The target was a zinc peptidase from Lactococcus, or possibly one domain of it.

Target sequence: MKLINELSLEVGATIKYFNKEESQFLRDGMKFTVNGEDYLLVSDDNSETQTENIMYHEIGHSFYGHKHHDCYAFSLRSKQEKEAHKYMIEQRADQWLSAYDWEAQYIDYNAFMKHFEIDRRLYNLVVDVFDEILGSSQSDTASM

Starting binder, a 63-residue minibinder: QSEKALLVRVQVGGLDVEMYLDDYDFDDEEIKDMARDLVSFVTGINASEVKFIIVFERESRSR

Computed backbone of the complex, before any changes:
Amino acid sequence: MKLINELSLEVGATIKYFNKEESQFLRDGMKFTVNGEDYLLVSDDNSETQTENIMYHEIGHSFYGHKHHDCYAFSLRSKQEKEAHKYMIEQRADQWLSAYDWEAQYIDYNAFMKHFEIDRRLYNLVVDVFDEILGSSQSDTASM
Amino acid sequence: QSEKALLVRVQVGGLDVEMYLDDYDFDDEEIKDMARDLVSFVTGINASEVKFIIVFERESRSR
């Protein structure tokens, strides 16, 4: 099964694709409810990778139990939004490291972010995520 | 850090739309237009035919 299909099921919301040229107010990652049914908006000009990132971000809100979160997915202005971005980056970091069988000598953060099409504003958060993963998988004396 | 956010509720033929905006700089008319666009996009109802828009709560939040 393709990853995007698995994520769509995990999100638990109906994915609606919109055209940015035809909307003044619709944005990527907006989540809202109509008669008890949840919808997640994705612009139709996103790549598959970008769409997956948006889905990971929304799954992150559910993972951390966020009930009243901003429906604009790319904000860094709140702890909730930062946690949702962190969740997405963690999922992508695991995928990246798994492709190297955890034998990477160093982390090329720029290559990682380019490969997964991650917004450059998240650079420091990316560094923090990799530091956490590698620190928790290494003892005091381990190196990669 | 406030946990309150704007809840937008829109009624068109019994439809109830909810969304939360916790860090925004929209006036009331922009919020209503946004709600009309959301309802129109999801339901196919013409945005000009969306009538009752209820703003449930409106507050500024700090981090």

The site lay along the edge of a target β-sheet and its neighbouring loops. The binder's second strand paired with the target backbone at T33, N35 and C71, while its first helix faced target F18, F25, L26 and F32. All structures and outcomes here came from computational prediction and comparison of the modelled interfaces, not from measurement.

## Round 1: A5P/D37E

Binder A5, in a loop, had no consistent target contact, and D37, in the first helix, only grazed target Q24 and F25. Computed binding went up, and the double mutant became the running best.

P5 rested against target H68 and H69. E37 lay along target S23 to L26 and hydrogen-bonded to the backbone of Q24 and F25, probably helped by its longer reach. Either mutation could have supplied the gain.

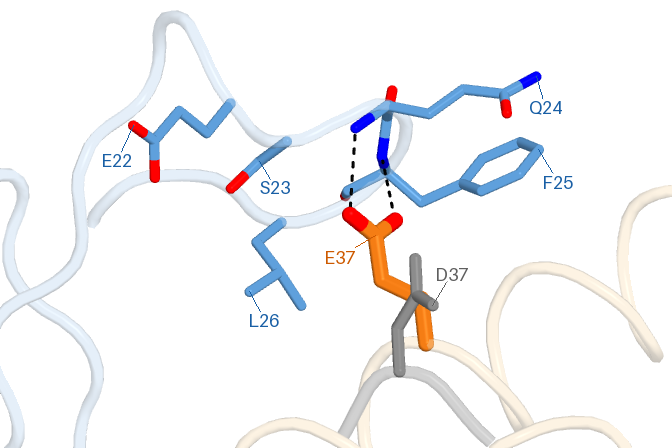
D37E beside target E22 to L26, with the old side chain in gray, the new one in orange and target residues in blue. These views use one predicted model apiece and draw its polar contacts as dashes; the text goes by what most predictions agree on, which may be fewer bonds.

## Round 2: S40R

Binder S40, in the same helix, made no lasting contact with the target. With arginine there, computed binding went up, and the mutation was carried forward.

R40 only brushed target E22. A long, positive side chain may suit this acidic neighbour, although so light a contact did not fully explain the gain.

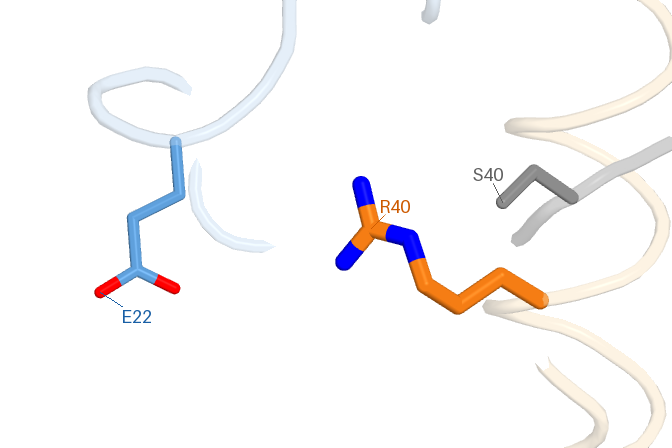
S40R beside target E22.

## Round 3: D16Y/Y20F

Both positions lay in the binder's pairing strand. D16 hydrogen-bonded through its backbone to target N35, and Y20 leaned on target H68 while pairing with the backbone of C71. Computed binding held about level, so the running best stood.

Y16 and F20 kept these contacts. Backbone pairing can survive a change of side chain, and phenylalanine still offered H68 a ring, which likely explained the tolerance.

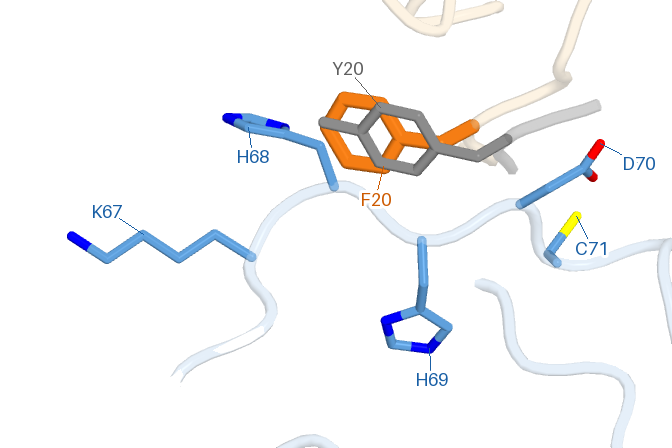
Y20F beside target K67 to C71.

## Round 4: L15F/L38T

Binder L15, in the strand, touched target V34 and N35. L38, in the helix, sat against target L26, M30 and F32. The pair sent computed binding up and joined the running best.

F15 contacted V34, and T38 contacted target F32 and L41. Binder V17 and M19 now reached F32 too, and binder D25 formed a salt bridge with target R77. Some contacts disappeared, including binder F26 with target Y72 and binder V42 with F32. The smaller threonine may have let the strand settle around F32, but its effect was not separated from that of F15.

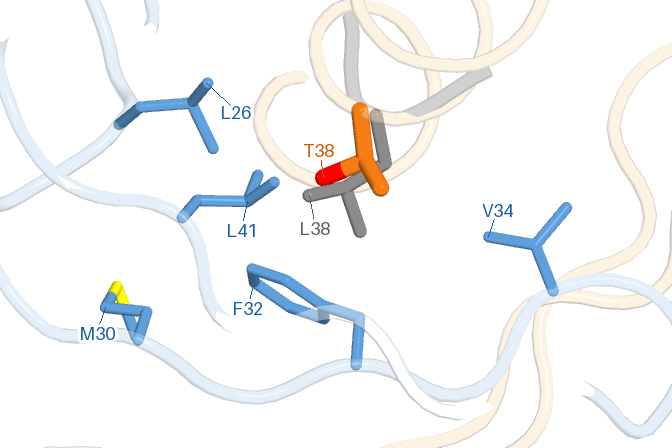
L38T among target L26, M30, F32, V34 and L41.

## Round 5: E18K/M34Q

Binder E18 paired with the backbone of target T33, and helix residue M34 lay against target F25 and M30. Computed binding went down sharply, and both mutations were discarded.

The binder could no longer be placed reliably, leaving no contacts to interpret. A polar amide in place of methionine may have suited the nonpolar patch poorly, or the charge reversal on the strand may have been responsible.

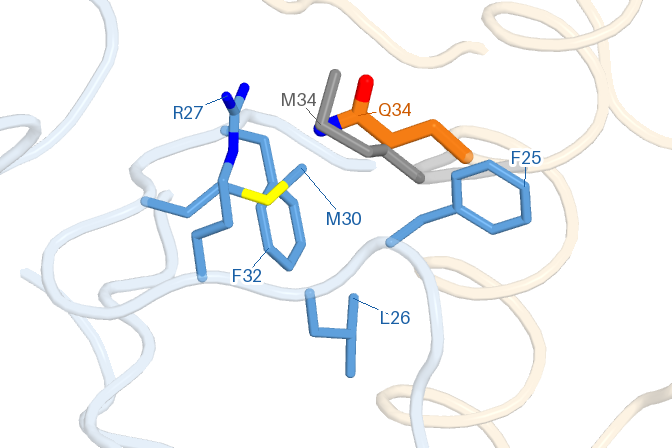
M34Q near target F25, L26, R27, M30 and F32.

## Round 6: F26W/E37K

Binder loop residue F26 touched target R27 and M30. E37 lay along the target loop, hydrogen-bonding to S23 and to the backbone from Q24 to L26. There was little change in computed binding, and neither mutation was kept.

W26 retained R27, while K37 touched only target L26. Binder R40 also lost a hydrogen bond to the backbone of target E22. New contacts from binder M34 to target L26 and F32, and from binder E30 to target F25, may have compensated. The hydrogen bonds of E37 appeared replaceable.

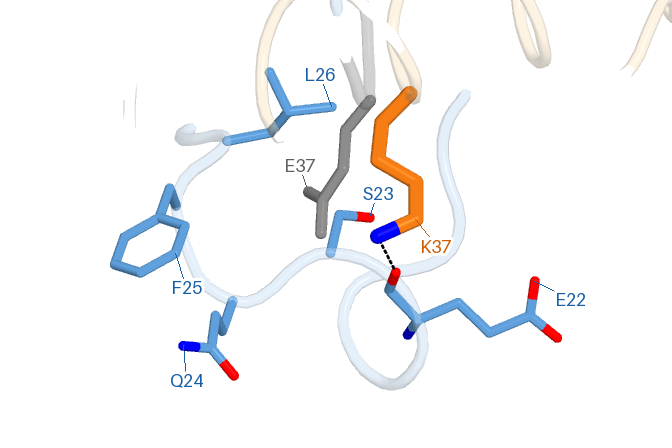
E37K beside target E22 to L26.

## Round 7: F15R/D22S

Binder F15 covered target V34. Loop residue D22 touched target D70, bonded to it through the backbone and hydrogen-bonded to target S78, but sat near the like charges of D70 and E81. Computed binding went down, leaving the running best in place.

R15 shifted from V34 to target N35. S22 hydrogen-bonded to D70 but lost S78, and the salt bridge from binder D25 to target R77 disappeared. Any relief of charge repulsion was apparently outweighed, perhaps by the loss of nonpolar cover on V34.

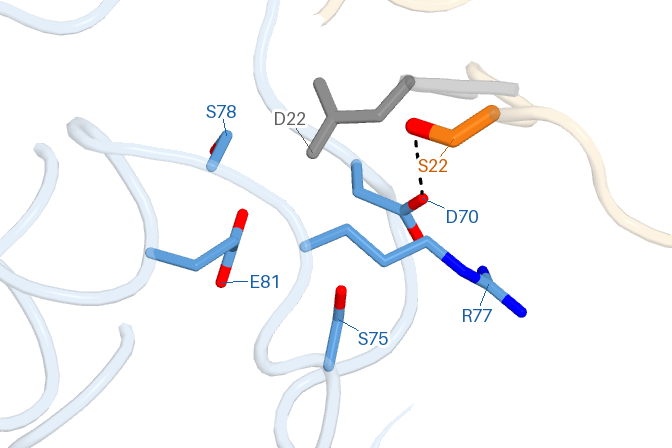
D22S near target D70, S75, R77, S78 and E81.

## Round 8: M19I/D33V

Binder M19 spanned target F32 and C71 from the strand, and D33 touched target F25 from the helix. This pair brought computed binding down and was dropped.

I19 kept F32 but no longer reached C71, and V33 stayed against F25. Binder E37 lost its backbone-directed bonds to target F25 and L26, although binder R40 gained a salt bridge with target E22. Isoleucine may have been too short for its site, or β-branched valine may have disturbed the helix.

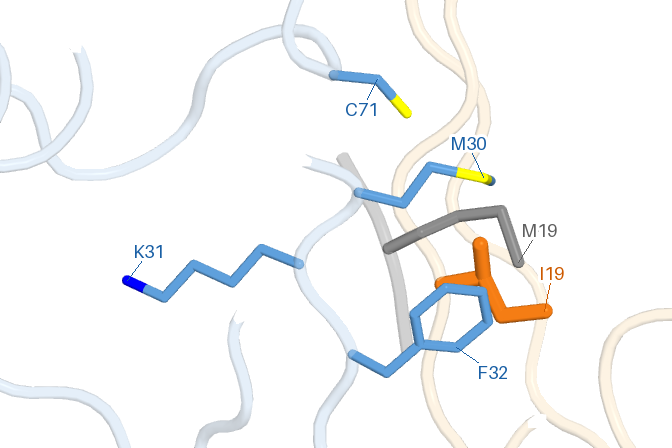
M19I near target M30, K31, F32 and C71.

## Round 9: V17E/F41M

Binder V17 touched target F32, and helix residue F41 nestled among target F18, N19, E22, S23 and L26. Computed binding went down steeply, and the running best was unchanged.

The prediction gave no trustworthy arrangement of the two proteins. Placing a charge beside F32 and removing a well-enclosed aromatic ring were both plausible causes, and this round could not distinguish them.

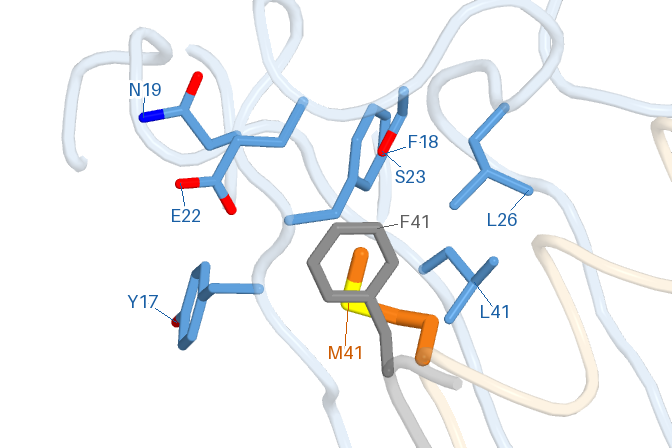
F41M among target Y17, F18, N19, E22, S23, L26 and L41.

## Round 10: Y20W/E37A

Binder Y20 lay against target H68, hydrogen-bonded to it and paired with the backbone of target C71. E37 bonded to the target loop from S23 to L26. Computed binding stayed much the same, and the variant was set aside.

W20 lost the bond to H68 but kept the ring contact and backbone pairing. A37 scarcely reached S23 and L26. As in round 6, binder M34 and E30 picked up nonpolar target contacts, again suggesting that the helix could manage without glutamate at 37.

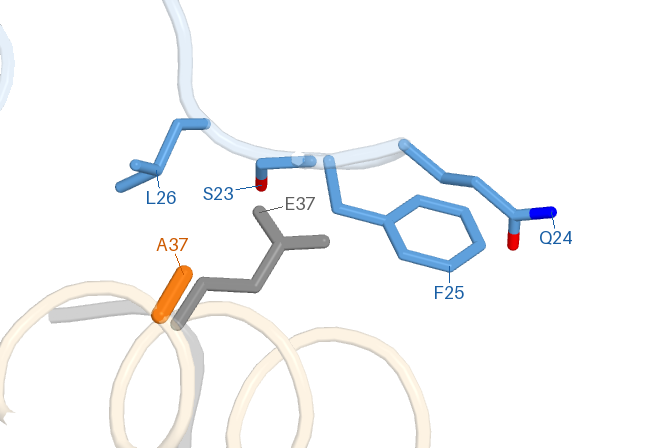
E37A beside target S23 to L26.

## Round 11: Y20F/D22Q

Binder Y20 again started against target H68 and C71, and D22 against target D70 and S78. The result was essentially flat computed binding, so the running best remained.

F20 gave up only the hydrogen bond to H68. Q22 kept its side-chain contact and backbone bond with D70, shedding both the S78 bond and the like-charge clash, changes that may have cancelled. Binder V17 left target F32 and the bridge from binder D25 to target R77 vanished, while binder Y24 met target Y72, all without net cost.

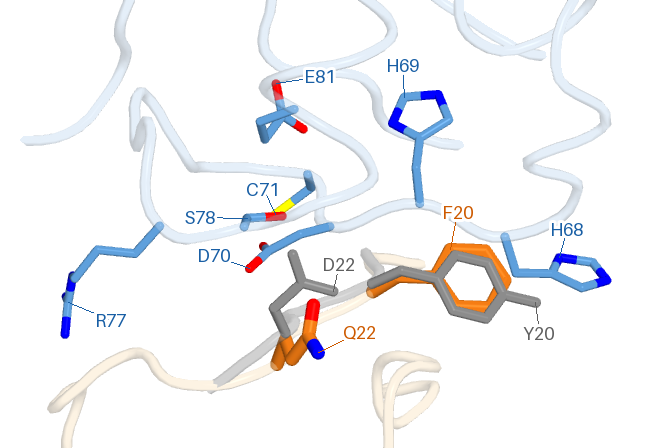
Y20F/D22Q near target H68 to C71, R77, S78 and E81.

## Round 12: D25K/R40P

Binder D25 formed a salt bridge with target R77, and R40 hydrogen-bonded to the backbone of target E22. Computed binding went down by a large margin, and the pair was rejected.

Neither new residue held a consistent target contact, and the binder shifted. V17 moved from target F32 to V34, and binder M34 left target M30. Proline probably distorted the helix beside binder F41, and lysine may have been repelled by R77. The broken salt bridge alone seemed insufficient, since round 11 had tolerated its loss.

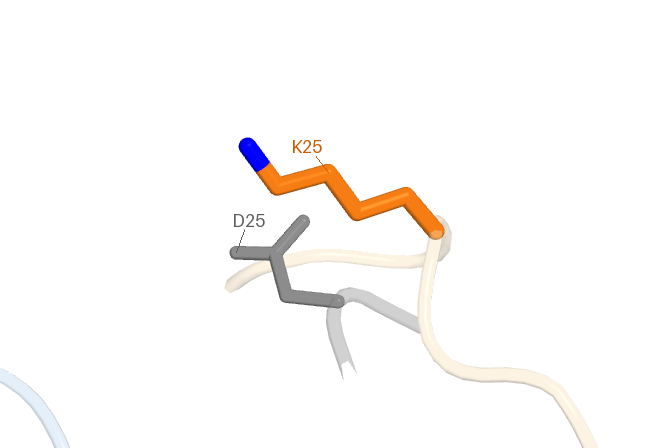
D25K with the old binder laid onto the new pose, and no target residue close enough to be drawn.

## Round 13: M19F/L21K

Binder M19 touched target F32 and C71, while L21, further along the strand, only skimmed target D70 and C71. Computed binding went up, making this the running best.

F19 kept both partners, presumably offering F32 a broader, aromatic surface. K21 lay against D70 and formed a salt bridge with it, plausibly a good match for this acidic spot. The two contributions were not separated. The gain came despite the loss of contacts from binder V17, D25 and F26 to target F32, R77 and R27, respectively.

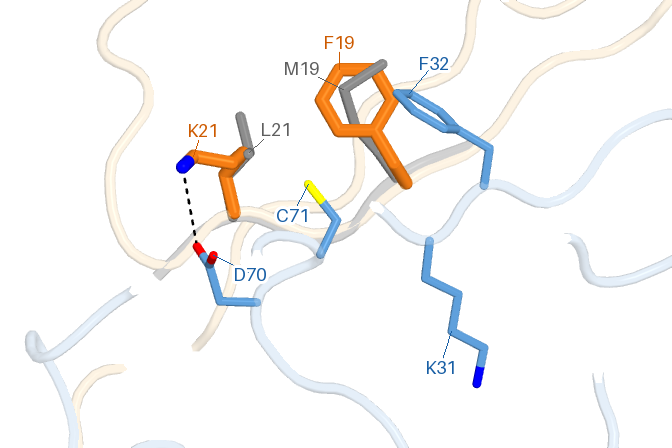
M19F/L21K near target K31, F32, D70 and C71.

## Round 14: D33Y

Binder D33 rested against target F25. Tyrosine in its place sent computed binding down and was not retained.

Y33 still touched F25, but farther away binder K21 lost its salt bridge and D22 its backbone bond to target D70. New bridges from binder D22 and D25 to target R77 and R27 did not make up the difference. The bulky ring may have nudged the binder away from D70, though the local contacts did not show how.

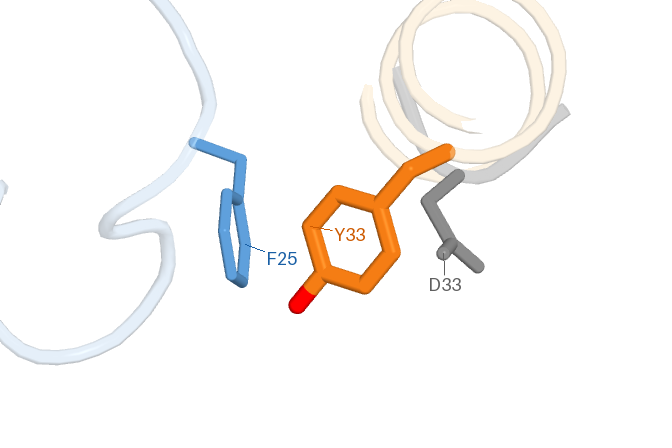
D33Y beside target F25.

## Round 15: E18A/D22T

Binder E18 paired with the backbone of target T33, and D22 contacted target D70 and S78. Down went computed binding, and the running best carried on.

A18 preserved the pairing. T22 hydrogen-bonded to D70 but lost S78, while binder K21 lost its bridge to D70 and binder D23 left target R77. The short hydroxyl side chain may have rearranged this loop unfavorably, although alanine's weaker preference for strands could also have contributed.

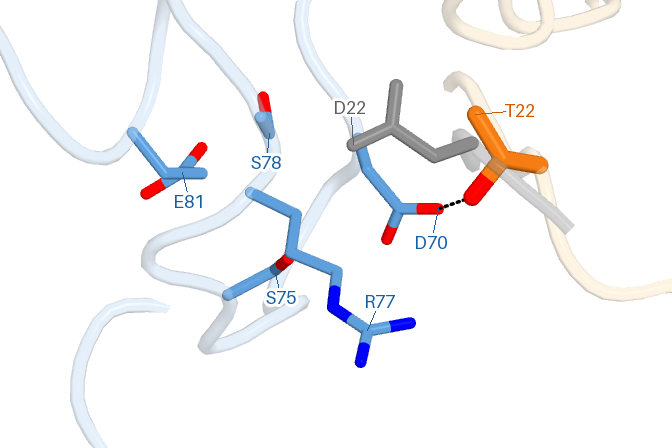
D22T near target D70, S75, R77, S78 and E81.

## Round 16: D16A/K21L

Binder D16 bonded through its backbone to target N35, and K21 was salt-bridged to target D70. Computed binding went down, and neither mutation was adopted.

A16 kept the backbone bonds, but L21 made only glancing contact with target D70 and C71. Binder D22 also lost target S78, and binder T38 lost target L41. Because position 16 had tolerated tyrosine, the missing salt bridge was the likelier cause, though alanine was not tested alone.

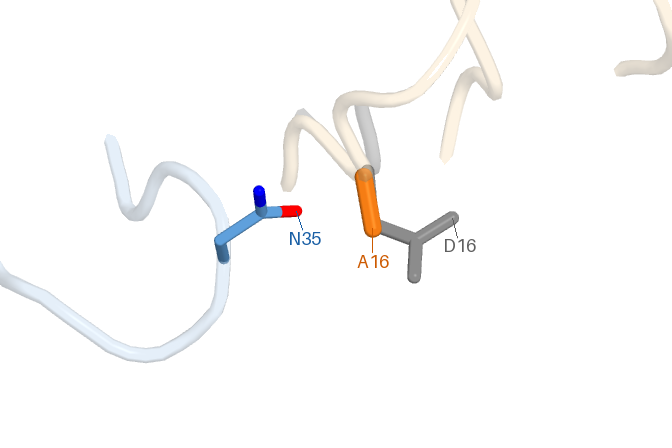
D16A beside target N35.

## The resulting design

The overall best was the round 13 design, carrying A5P/L15F/M19F/L21K/D37E/L38T/S40R. Its computed binding was far above that of the start, and its interface was predicted with confidence.

Final sequence: QSEKPLLVRVQVGGFDVEFYKDDYDFDDEEIKDMARETVRFVTGINASEVKFIIVFERESRSR

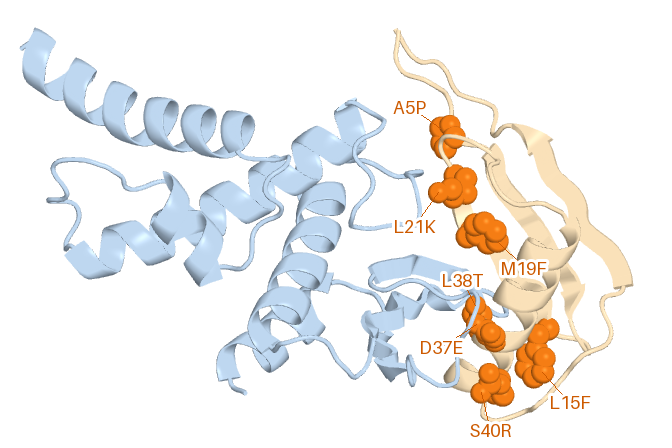
The final complex, with the target in pale blue, the binder in pale orange and the side chains that differ from the start as orange spheres.

## What the predictions favored

The predictions favored a binder strand whose positions 16, 18 and 20 paired with the backbone of target N35, T33 and C71. Its preferred side chains were nonpolar at 15 against target V34, phenylalanine at 19 against F32 and C71, and lysine at 21 against D70. Any of the aromatic rings tried at 20 served against target H68. In the binder's loops, P5 also met H68, D23 bridged to target R77, and position 22 accepted aspartate or glutamine.

On the helix, the favored design placed M34, T38 and V42 against the nonpolar target surface of F25, M30, F32, V34, Y39 and L41, with binder F41 lodged by target F18 and L26. Arginine at 40, near target E22, was the only gain isolated to one mutation. Binder E37 made extensive contacts but appeared replaceable.

Tyrosine at binder position 33 was disfavored on its own. The other warnings came from paired mutations and were less certain: charge at 15 or 17, lysine at 18 or 25, serine or threonine at 22, isoleucine at 19, valine at 33, glutamine at 34, proline at 40 and loss of the ring at 41. Once the salt bridge from binder K21 to target D70 had formed, every variant that lost it had weaker predicted binding.